# Designing a minibinder against a surface of NrdI

A phenylalanine sits on a helix of the target, the NrdI protein from Erysipelotrichaceae, offering an aromatic ring to a site built from both helices and loops. The binder is an 86-residue miniprotein that faces this site with two helices and an amino-terminal loop. All structures and effects on binding described here are inferred by computation, not observed in experiments.

Target sequence: MKLVYASRTGNVEKLVNRLNADNVLKITTGEETVDEPVLLITYTDGVGQLPAIVAAFVEKNRPYVKAAAVSGNKERHPNTFGFAANVLKDTYQVPVLTIFNKDGDEETDAVIRNALNA

Starting binder, the initial lead: DDDSSVFKFDANDPLVLKNFPVLFKNFVSVFRELRASKDSSPEALEKRKLFIADMKEFYSQLKKYAEEANSEEVSLMAKYIESLLQ

Modelled complex:
Amino acid sequence: MKLVYASRTGNVEKLVNRLNADNVLKITTGEETVDEPVLLITYTDGVGQLPAIVAAFVEKNRPYVKAAAVSGNKERHPNTFGFAANVLKDTYQVPVLTIFNKDGDEETDAVIRNALNA
Amino acid sequence: DDDSSVFKFDANDPLVLKNFPVLFKNFVSVFRELRASKDSSPEALEKRKLFIADMKEFYSQLKKYAEEANSEEVSLMAKYIESLLQ
Repeated sequence: MKLVYASRTGNVEKLVNRLNADNVLKITTGEETVDEPVLLITYTDGVGQLPAIVAAFVEKNRPYVKAAAVSGNKERHPNTFGFAANVLKDTYQVPVLTIFNKDGDEETDAVIRNALNA
Repeated sequence: DDDSSVFKFDANDPLVLKNFPVLFKNFVSVFRELRASKDSSPEALEKRKLFIADMKEFYSQLKKYAEEANSEEVSLMAKYIESLLQ
């Protein structure tokens, strides 16, 4: 699968760099197009929003978006942690594999690597 | 990534509308869970405080969008959230 990500403050980008994947696209506008299966990694914006550029990307490329992973901030938003995942699941019917804190950990990396190789 | 007290939405962006119904459902659901909870530990009280702050920010965003976009649907959401916060 193609790894497609958005990162605002660098947390998701740190995770993506750690994976050292060959086939990567960063969302910068939401107008990007793909023609192959996508694993999406996004951050949470605001009080639990799916970022506008990510929503635009999913709208444009929905048939290719097979699964997602979502970053949040448990320290700042413990009760709204993962609300962006609910937008992906409920609005776009995109399965969410994991919700992780900030730049994630080794378990996060393992889940994402396993999905990329599936 | 970072919390978004700095997030600014565009009232003319139709993707903003797609976020609000799901967020509304999520906030109401968590509010009801927290109200039913009898946990008075310092950790639980701090989590409630953080949640109420987030809910007030969501309310502020709903009000701003409803006014700028002249949206009756979002105005009704804002009024409901306001009633829960009282």

## 1. Phenylalanine 27 to arginine

Changing phenylalanine 27 to arginine in the binder's first helix is predicted to be severely damaging. The original ring rests against target Val47, Thr80 and Phe83, whereas the variant cannot be placed reliably on the target. A charged group is probably a poor match for this largely nonpolar patch, and the starting design remains the current lead.

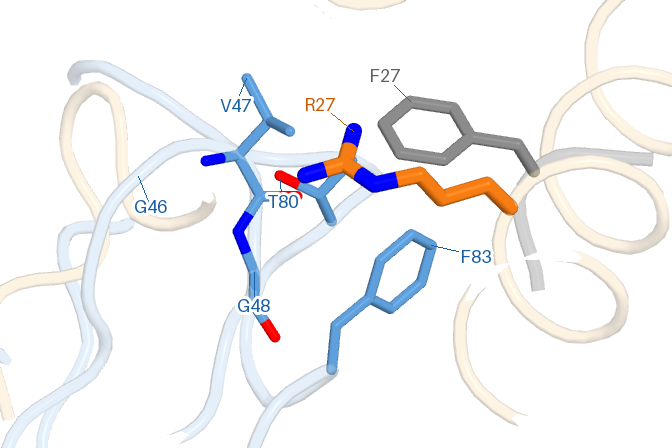
Phenylalanine 27 to arginine, laid onto the earlier pose near target Val47, Thr80 and Phe83, with the old side chain gray, the new one orange and target residues blue. Dashes in these pictures mark polar contacts in a single prediction; the description keeps to bonds found in a majority of the models.

## 2. Phenylalanine 27 to tryptophan, leucine 34 to valine, leucine 50 to alanine

Predicted affinity falls steeply with these three edits, and they are dropped. In the current lead, binder Leu34 grazes target Asn79, and Leu50, on the second helix, meets target Pro78. No dependable complex emerges for the variant. The larger ring may crowd its patch, or the shorter side chains may lose their reach, but the effects cannot be separated.

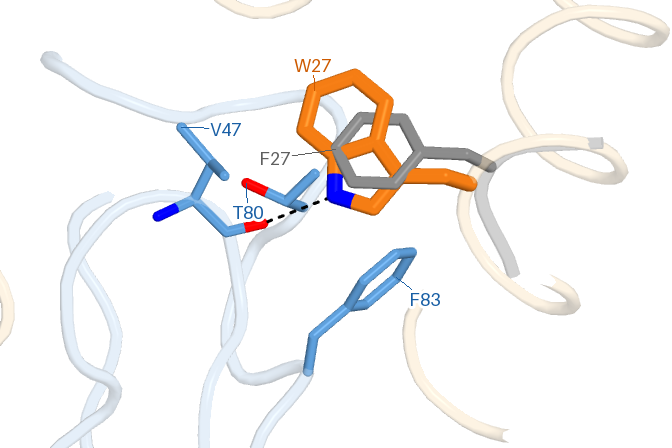
Phenylalanine 27 to tryptophan, beside target Val47, Thr80 and Phe83.

## 3. Asparagine 19 to leucine

Changing asparagine 19 to leucine in the first helix is predicted to be advantageous, and this variant becomes the current lead. Asparagine lies against target Gln49 and hydrogen-bonds to the backbone of target Leu50. Leucine gives up both and only brushes target Ala55, Val87 and Tyr92.

Elsewhere, the backbone of binder Lys47 gains a hydrogen bond to target Asn79, while other contacts lapse, including that of binder Phe58 with target Val47. This mixed exchange does not clearly explain the improvement.

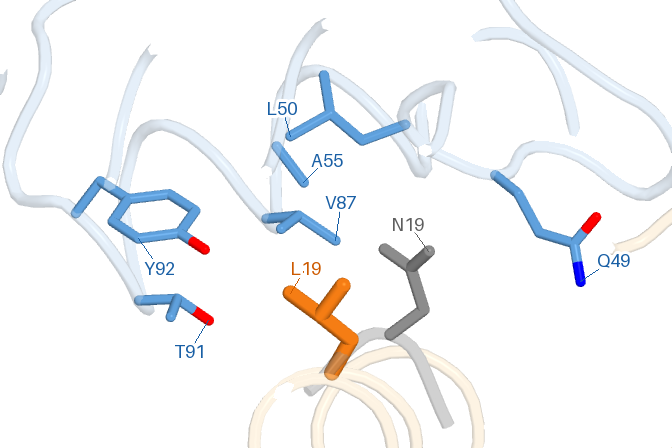
Asparagine 19 to leucine, among target Gln49, Leu50, Ala55, Val87 and Tyr92.

## 4. Valine 6 to isoleucine, leucine 15 to alanine, phenylalanine 51 to methionine

The modelled interaction gets much weaker, so the current lead stands. Before the edits, binder Leu15 covers target Ala55, Ala56 and Glu59, binder Phe51 meets target Asn79 and Thr80, and Val6 in the binder's loop is peripheral. The variant has no trustworthy binding arrangement. Lost packing on both helices is a plausible cause, though no single edit can be blamed.

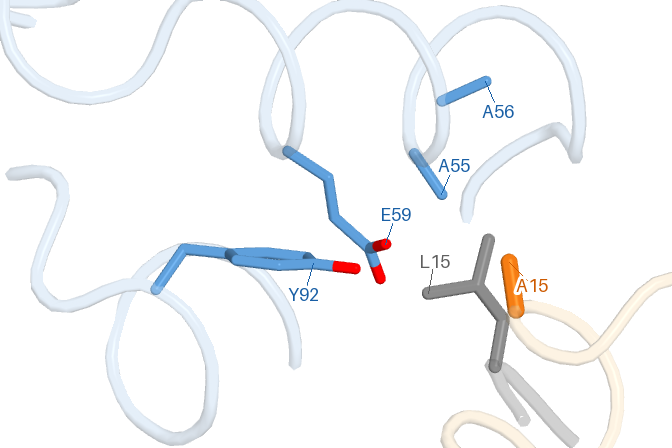
Leucine 15 to alanine, facing target Ala55, Ala56, Glu59 and Tyr92.

## 5. Valine 30 to isoleucine

With valine 30 changed to isoleucine, predicted affinity falls sharply, and valine is kept. This first-helix residue fits against target Asn79 and Phe83; with isoleucine, the binder's placement becomes uncertain. Both side chains are nonpolar and branched, which suggests that there is little room for even one more carbon.

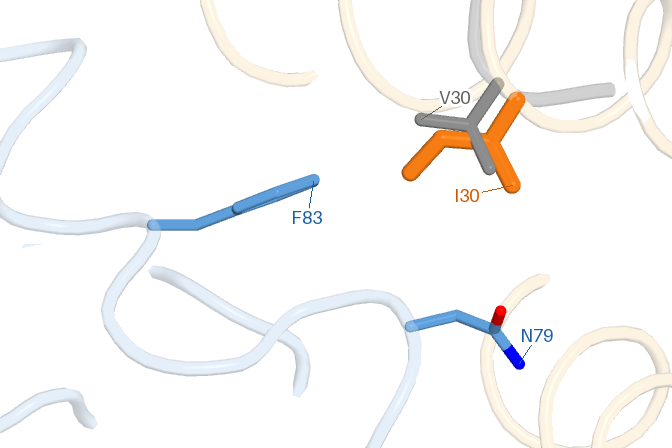
Valine 30 to isoleucine, next to target Asn79 and Phe83.

## 6. Aspartate 2 to leucine, asparagine 26 to leucine, aspartate 54 to histidine

This combination is predicted to be very damaging and is not retained. In the current lead, binder Asn26 hydrogen-bonds to target Asn86, binder Asp54 does so to target His77 and Thr80, and binder Asp2 only skims target Arg8. The variant yields no credible complex. Lost polar pairings or awkward new shapes could be responsible.

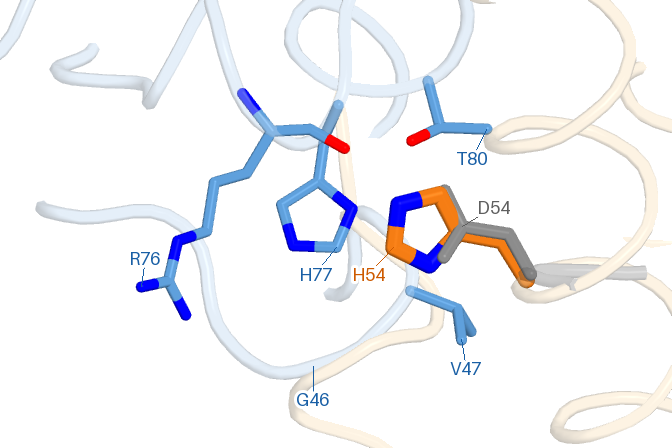
Aspartate 54 to histidine, laid onto the earlier pose near target Val47, Arg76, His77 and Thr80.

## 7. Serine 83 to lysine

Changing binder serine 83 to lysine is predicted to be tolerated, without displacing the current lead. The position lies on the third helix, where neither side chain keeps up any contact with the target.

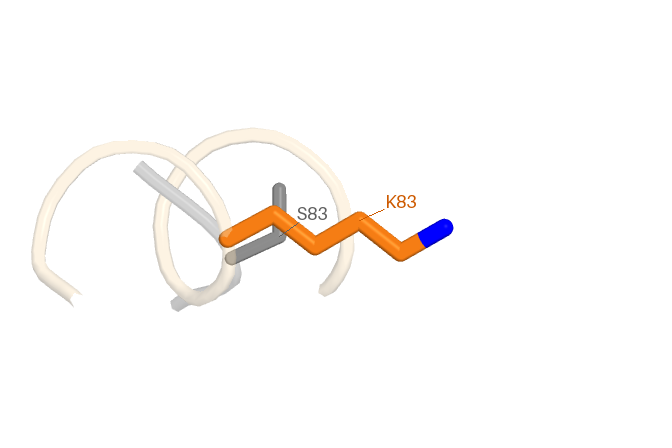
Serine 83 to lysine, with no target residue near enough to be drawn.

## 8. Leucine 19 to glutamine

The modelled interaction gets stronger when leucine 19 changes to glutamine, and the edit is carried forward. Where leucine makes only glancing contacts, glutamine settles against target Leu50 and Val87 and restores the hydrogen bond to the Leu50 backbone. Nearby, binder Val22 gains contact with target Asn86 and Asp90. Glutamine seems to unite the amide of asparagine with the ability to reach Val87, which leucine only approaches.

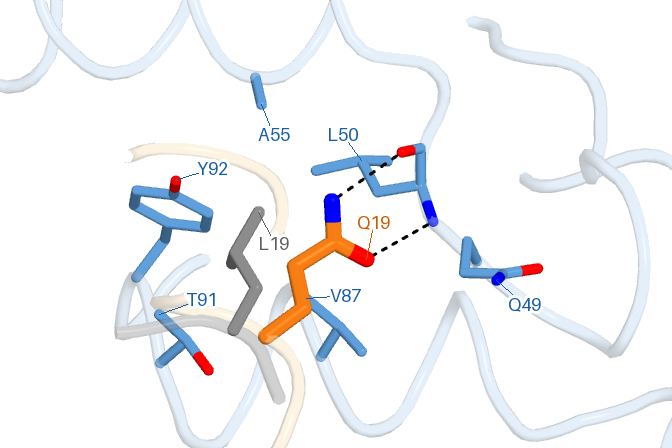
Leucine 19 to glutamine, among target Gln49, Leu50, Val87 and Tyr92.

## 9. Serine 5 to lysine

Predicted affinity holds about steady with serine 5 to lysine, and the current lead stays. This loop position trades a faint contact with target Gly46 for one with Thr9. Binder Asp1 gains hydrogen bonds to target Ser7 and the Arg8 backbone, but bonds from a presumably mobile chain end may be worth little.

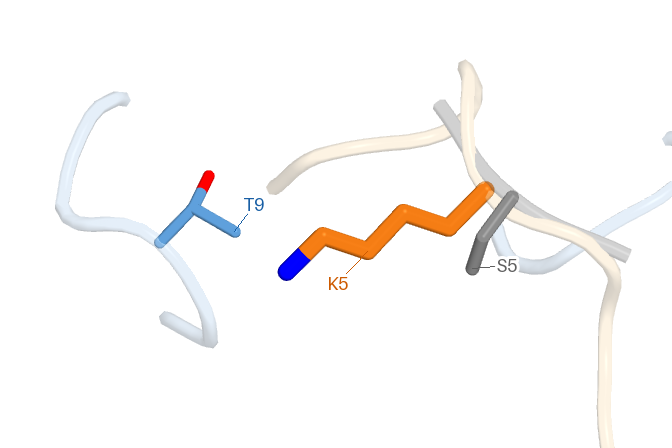
Serine 5 to lysine, near target Thr9.

## 10. Phenylalanine 7 to serine, asparagine 26 to valine, aspartate 54 to methionine

Together these edits are predicted to be tolerated, though they are not adopted. Serine loses most of the loop's contact with target Asp45, Gly46 and Gln49. Valine still meets target Phe83 and Asn86, and methionine lies along target Val47 and His77, but the hydrogen bonds at both positions disappear.

Those bonds therefore look dispensable here, perhaps offset by new contacts from binder Phe9 and Leu34. Their loss alone is unlikely to explain variant 6.

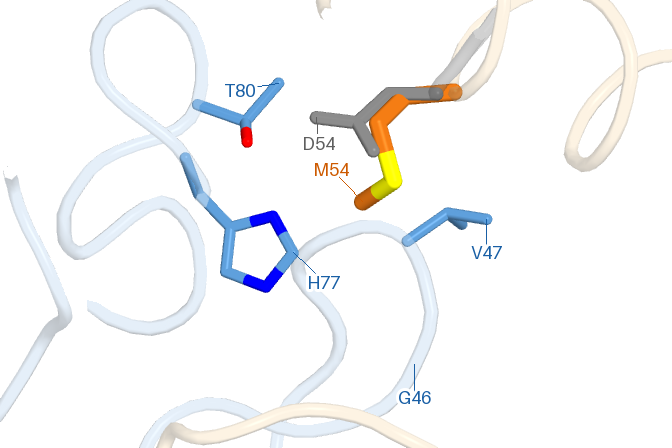
Aspartate 54 to methionine, beside target Gly46, Val47, His77 and Thr80.

## 11. Aspartate 3 to glycine, asparagine 26 to serine, lysine 47 to aspartate

Predicted affinity rises, and all three edits enter the current lead. Glycine exchanges the aspartate's contact with target Thr44 for light touches on Arg8, Gly46 and His77. Serine, like asparagine, meets target Phe83 and hydrogen-bonds to Asn86. Binder position 47, on the second helix, reverses its charge but stays against target Pro78.

Binder Lys18 also gains contact with target Tyr92. A freer loop, a more compact polar side chain or the altered charge could each help, but none is tested alone.

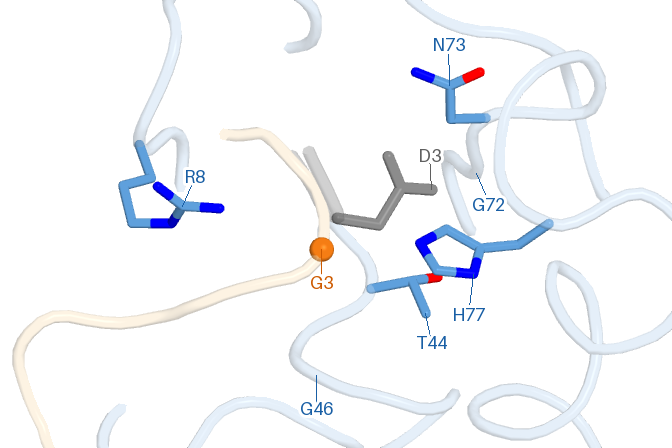
Aspartate 3 to glycine, near target Arg8, Thr44, Gly46 and His77.

## 12. Leucine 15 to glutamine

The modelled interaction is essentially unchanged by leucine 15 to glutamine, so leucine stays. Glutamine still covers target Ala55 and Ala56 but leaves Glu59, against which binder Lys18 now rests as it withdraws from target Thr91 and Tyr92. The methylene groups of glutamine may supply enough of leucine's nonpolar surface.

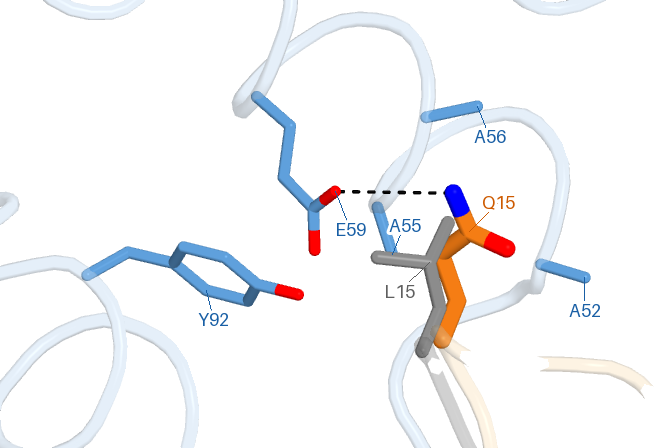
Leucine 15 to glutamine, facing target Ala55, Ala56, Glu59 and Tyr92.

## 13. Valine 6 to threonine

Changing valine 6 to threonine is predicted to be neutral, and the current lead is retained. Neither residue engages the target consistently from this loop position, so the hydroxyl has no evident partner there.

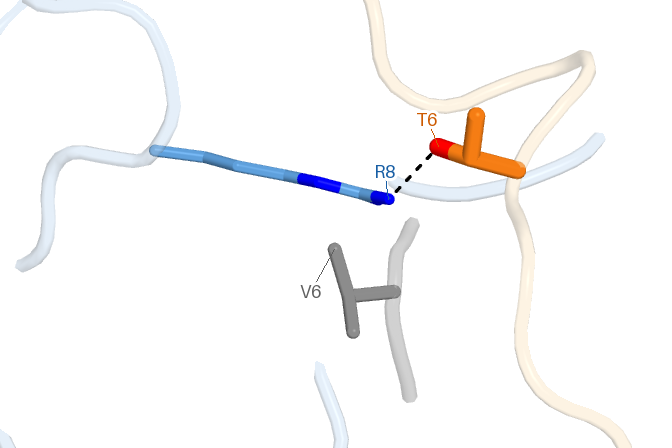
Valine 6 to threonine near target Arg8, with the old binder laid onto the new pose.

## 14. Serine 4 to glycine

Predicted affinity scarcely moves with serine 4 to glycine, and the edit is set aside. A backbone hydrogen bond to target Arg8 gives way to slight contacts with Gly46 and His77, while binder Phe7 picks up target Asp45. The loop apparently has several comparable arrangements.

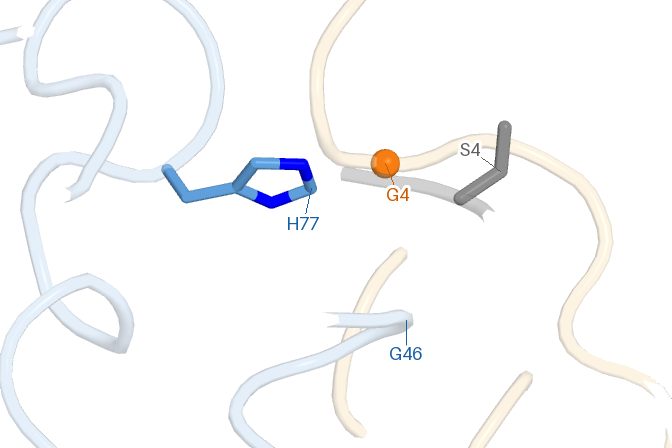
Serine 4 to glycine near target Gly46 and His77, with the old binder laid onto the new pose.

## 15. Asparagine 12 to serine

The edit of asparagine 12 to serine is predicted to be tolerated but is not carried forward. In the loop preceding the binder's first helix, neither side chain forms a lasting contact with the target.

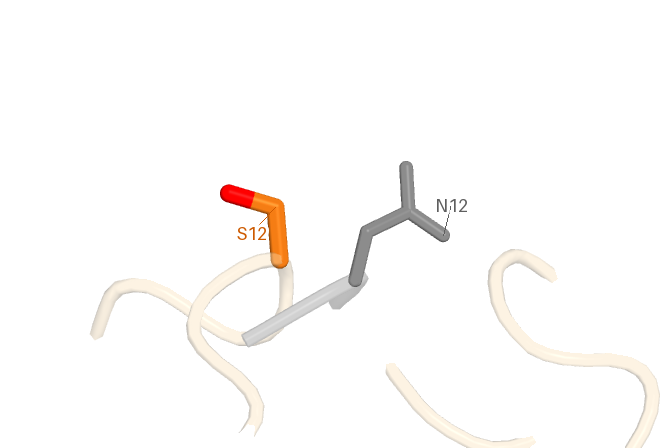
Asparagine 12 to serine, with no target residue close enough to show.

## 16. Phenylalanine 58 to isoleucine

The modelled interaction gets weaker with phenylalanine 58 to isoleucine, and phenylalanine is kept. From the second helix, the ring leans on target Val47, which isoleucine hardly reaches. Despite some new contacts elsewhere, binder Val22 loses target Val87, binder Leu23 loses target Phe83, and binder Asp54 loses its hydrogen bond to target Thr80. The ring may thus help seat both helices.

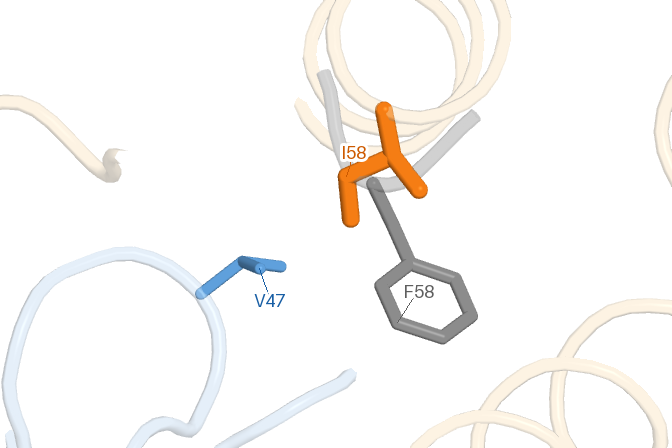
Phenylalanine 58 to isoleucine, beside target Val47.

## The resulting design and the preferences of the site

Variant 11 is the best design overall, with predicted binding far better than at the start. It carries aspartate 3 to glycine, asparagine 19 to glutamine, asparagine 26 to serine and lysine 47 to aspartate.

Final sequence: DDGSSVFKFDANDPLVLKQFPVLFKSFVSVFRELRASKDSSPEALEDRKLFIADMKEFYSQLKKYAEEANSEEVSLMAKYIESLLQ

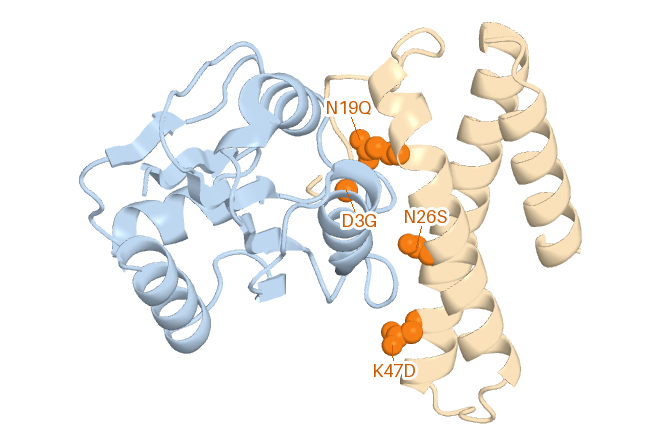
The final complex, with the target pale blue, the binder pale orange and side chains that differ from the start as orange spheres.

The predictions favor a closely fitted nonpolar core around target Val47 and Phe83, with aromatic rings at binder positions 27 and 58 and a small valine at 30. Binder Val22, Leu23, Leu50 and Phe51 extend this surface, and Lys18 forms a salt bridge with target Glu59, although none of these is tested alone.

At binder position 19 they favor glutamine, which both reaches target Val87 and bonds to the target backbone. Position 15 accepts leucine or glutamine. Serine at 26 and aspartate at 54 supply hydrogen bonds, yet valine and methionine there are tolerated in one combination. Single edits in the amino-terminal loop or on the third helix make little difference. Above all, the predictions argue against arginine at 27, added bulk at 30, a smaller branched residue at 58, and reshaping several packing residues at once.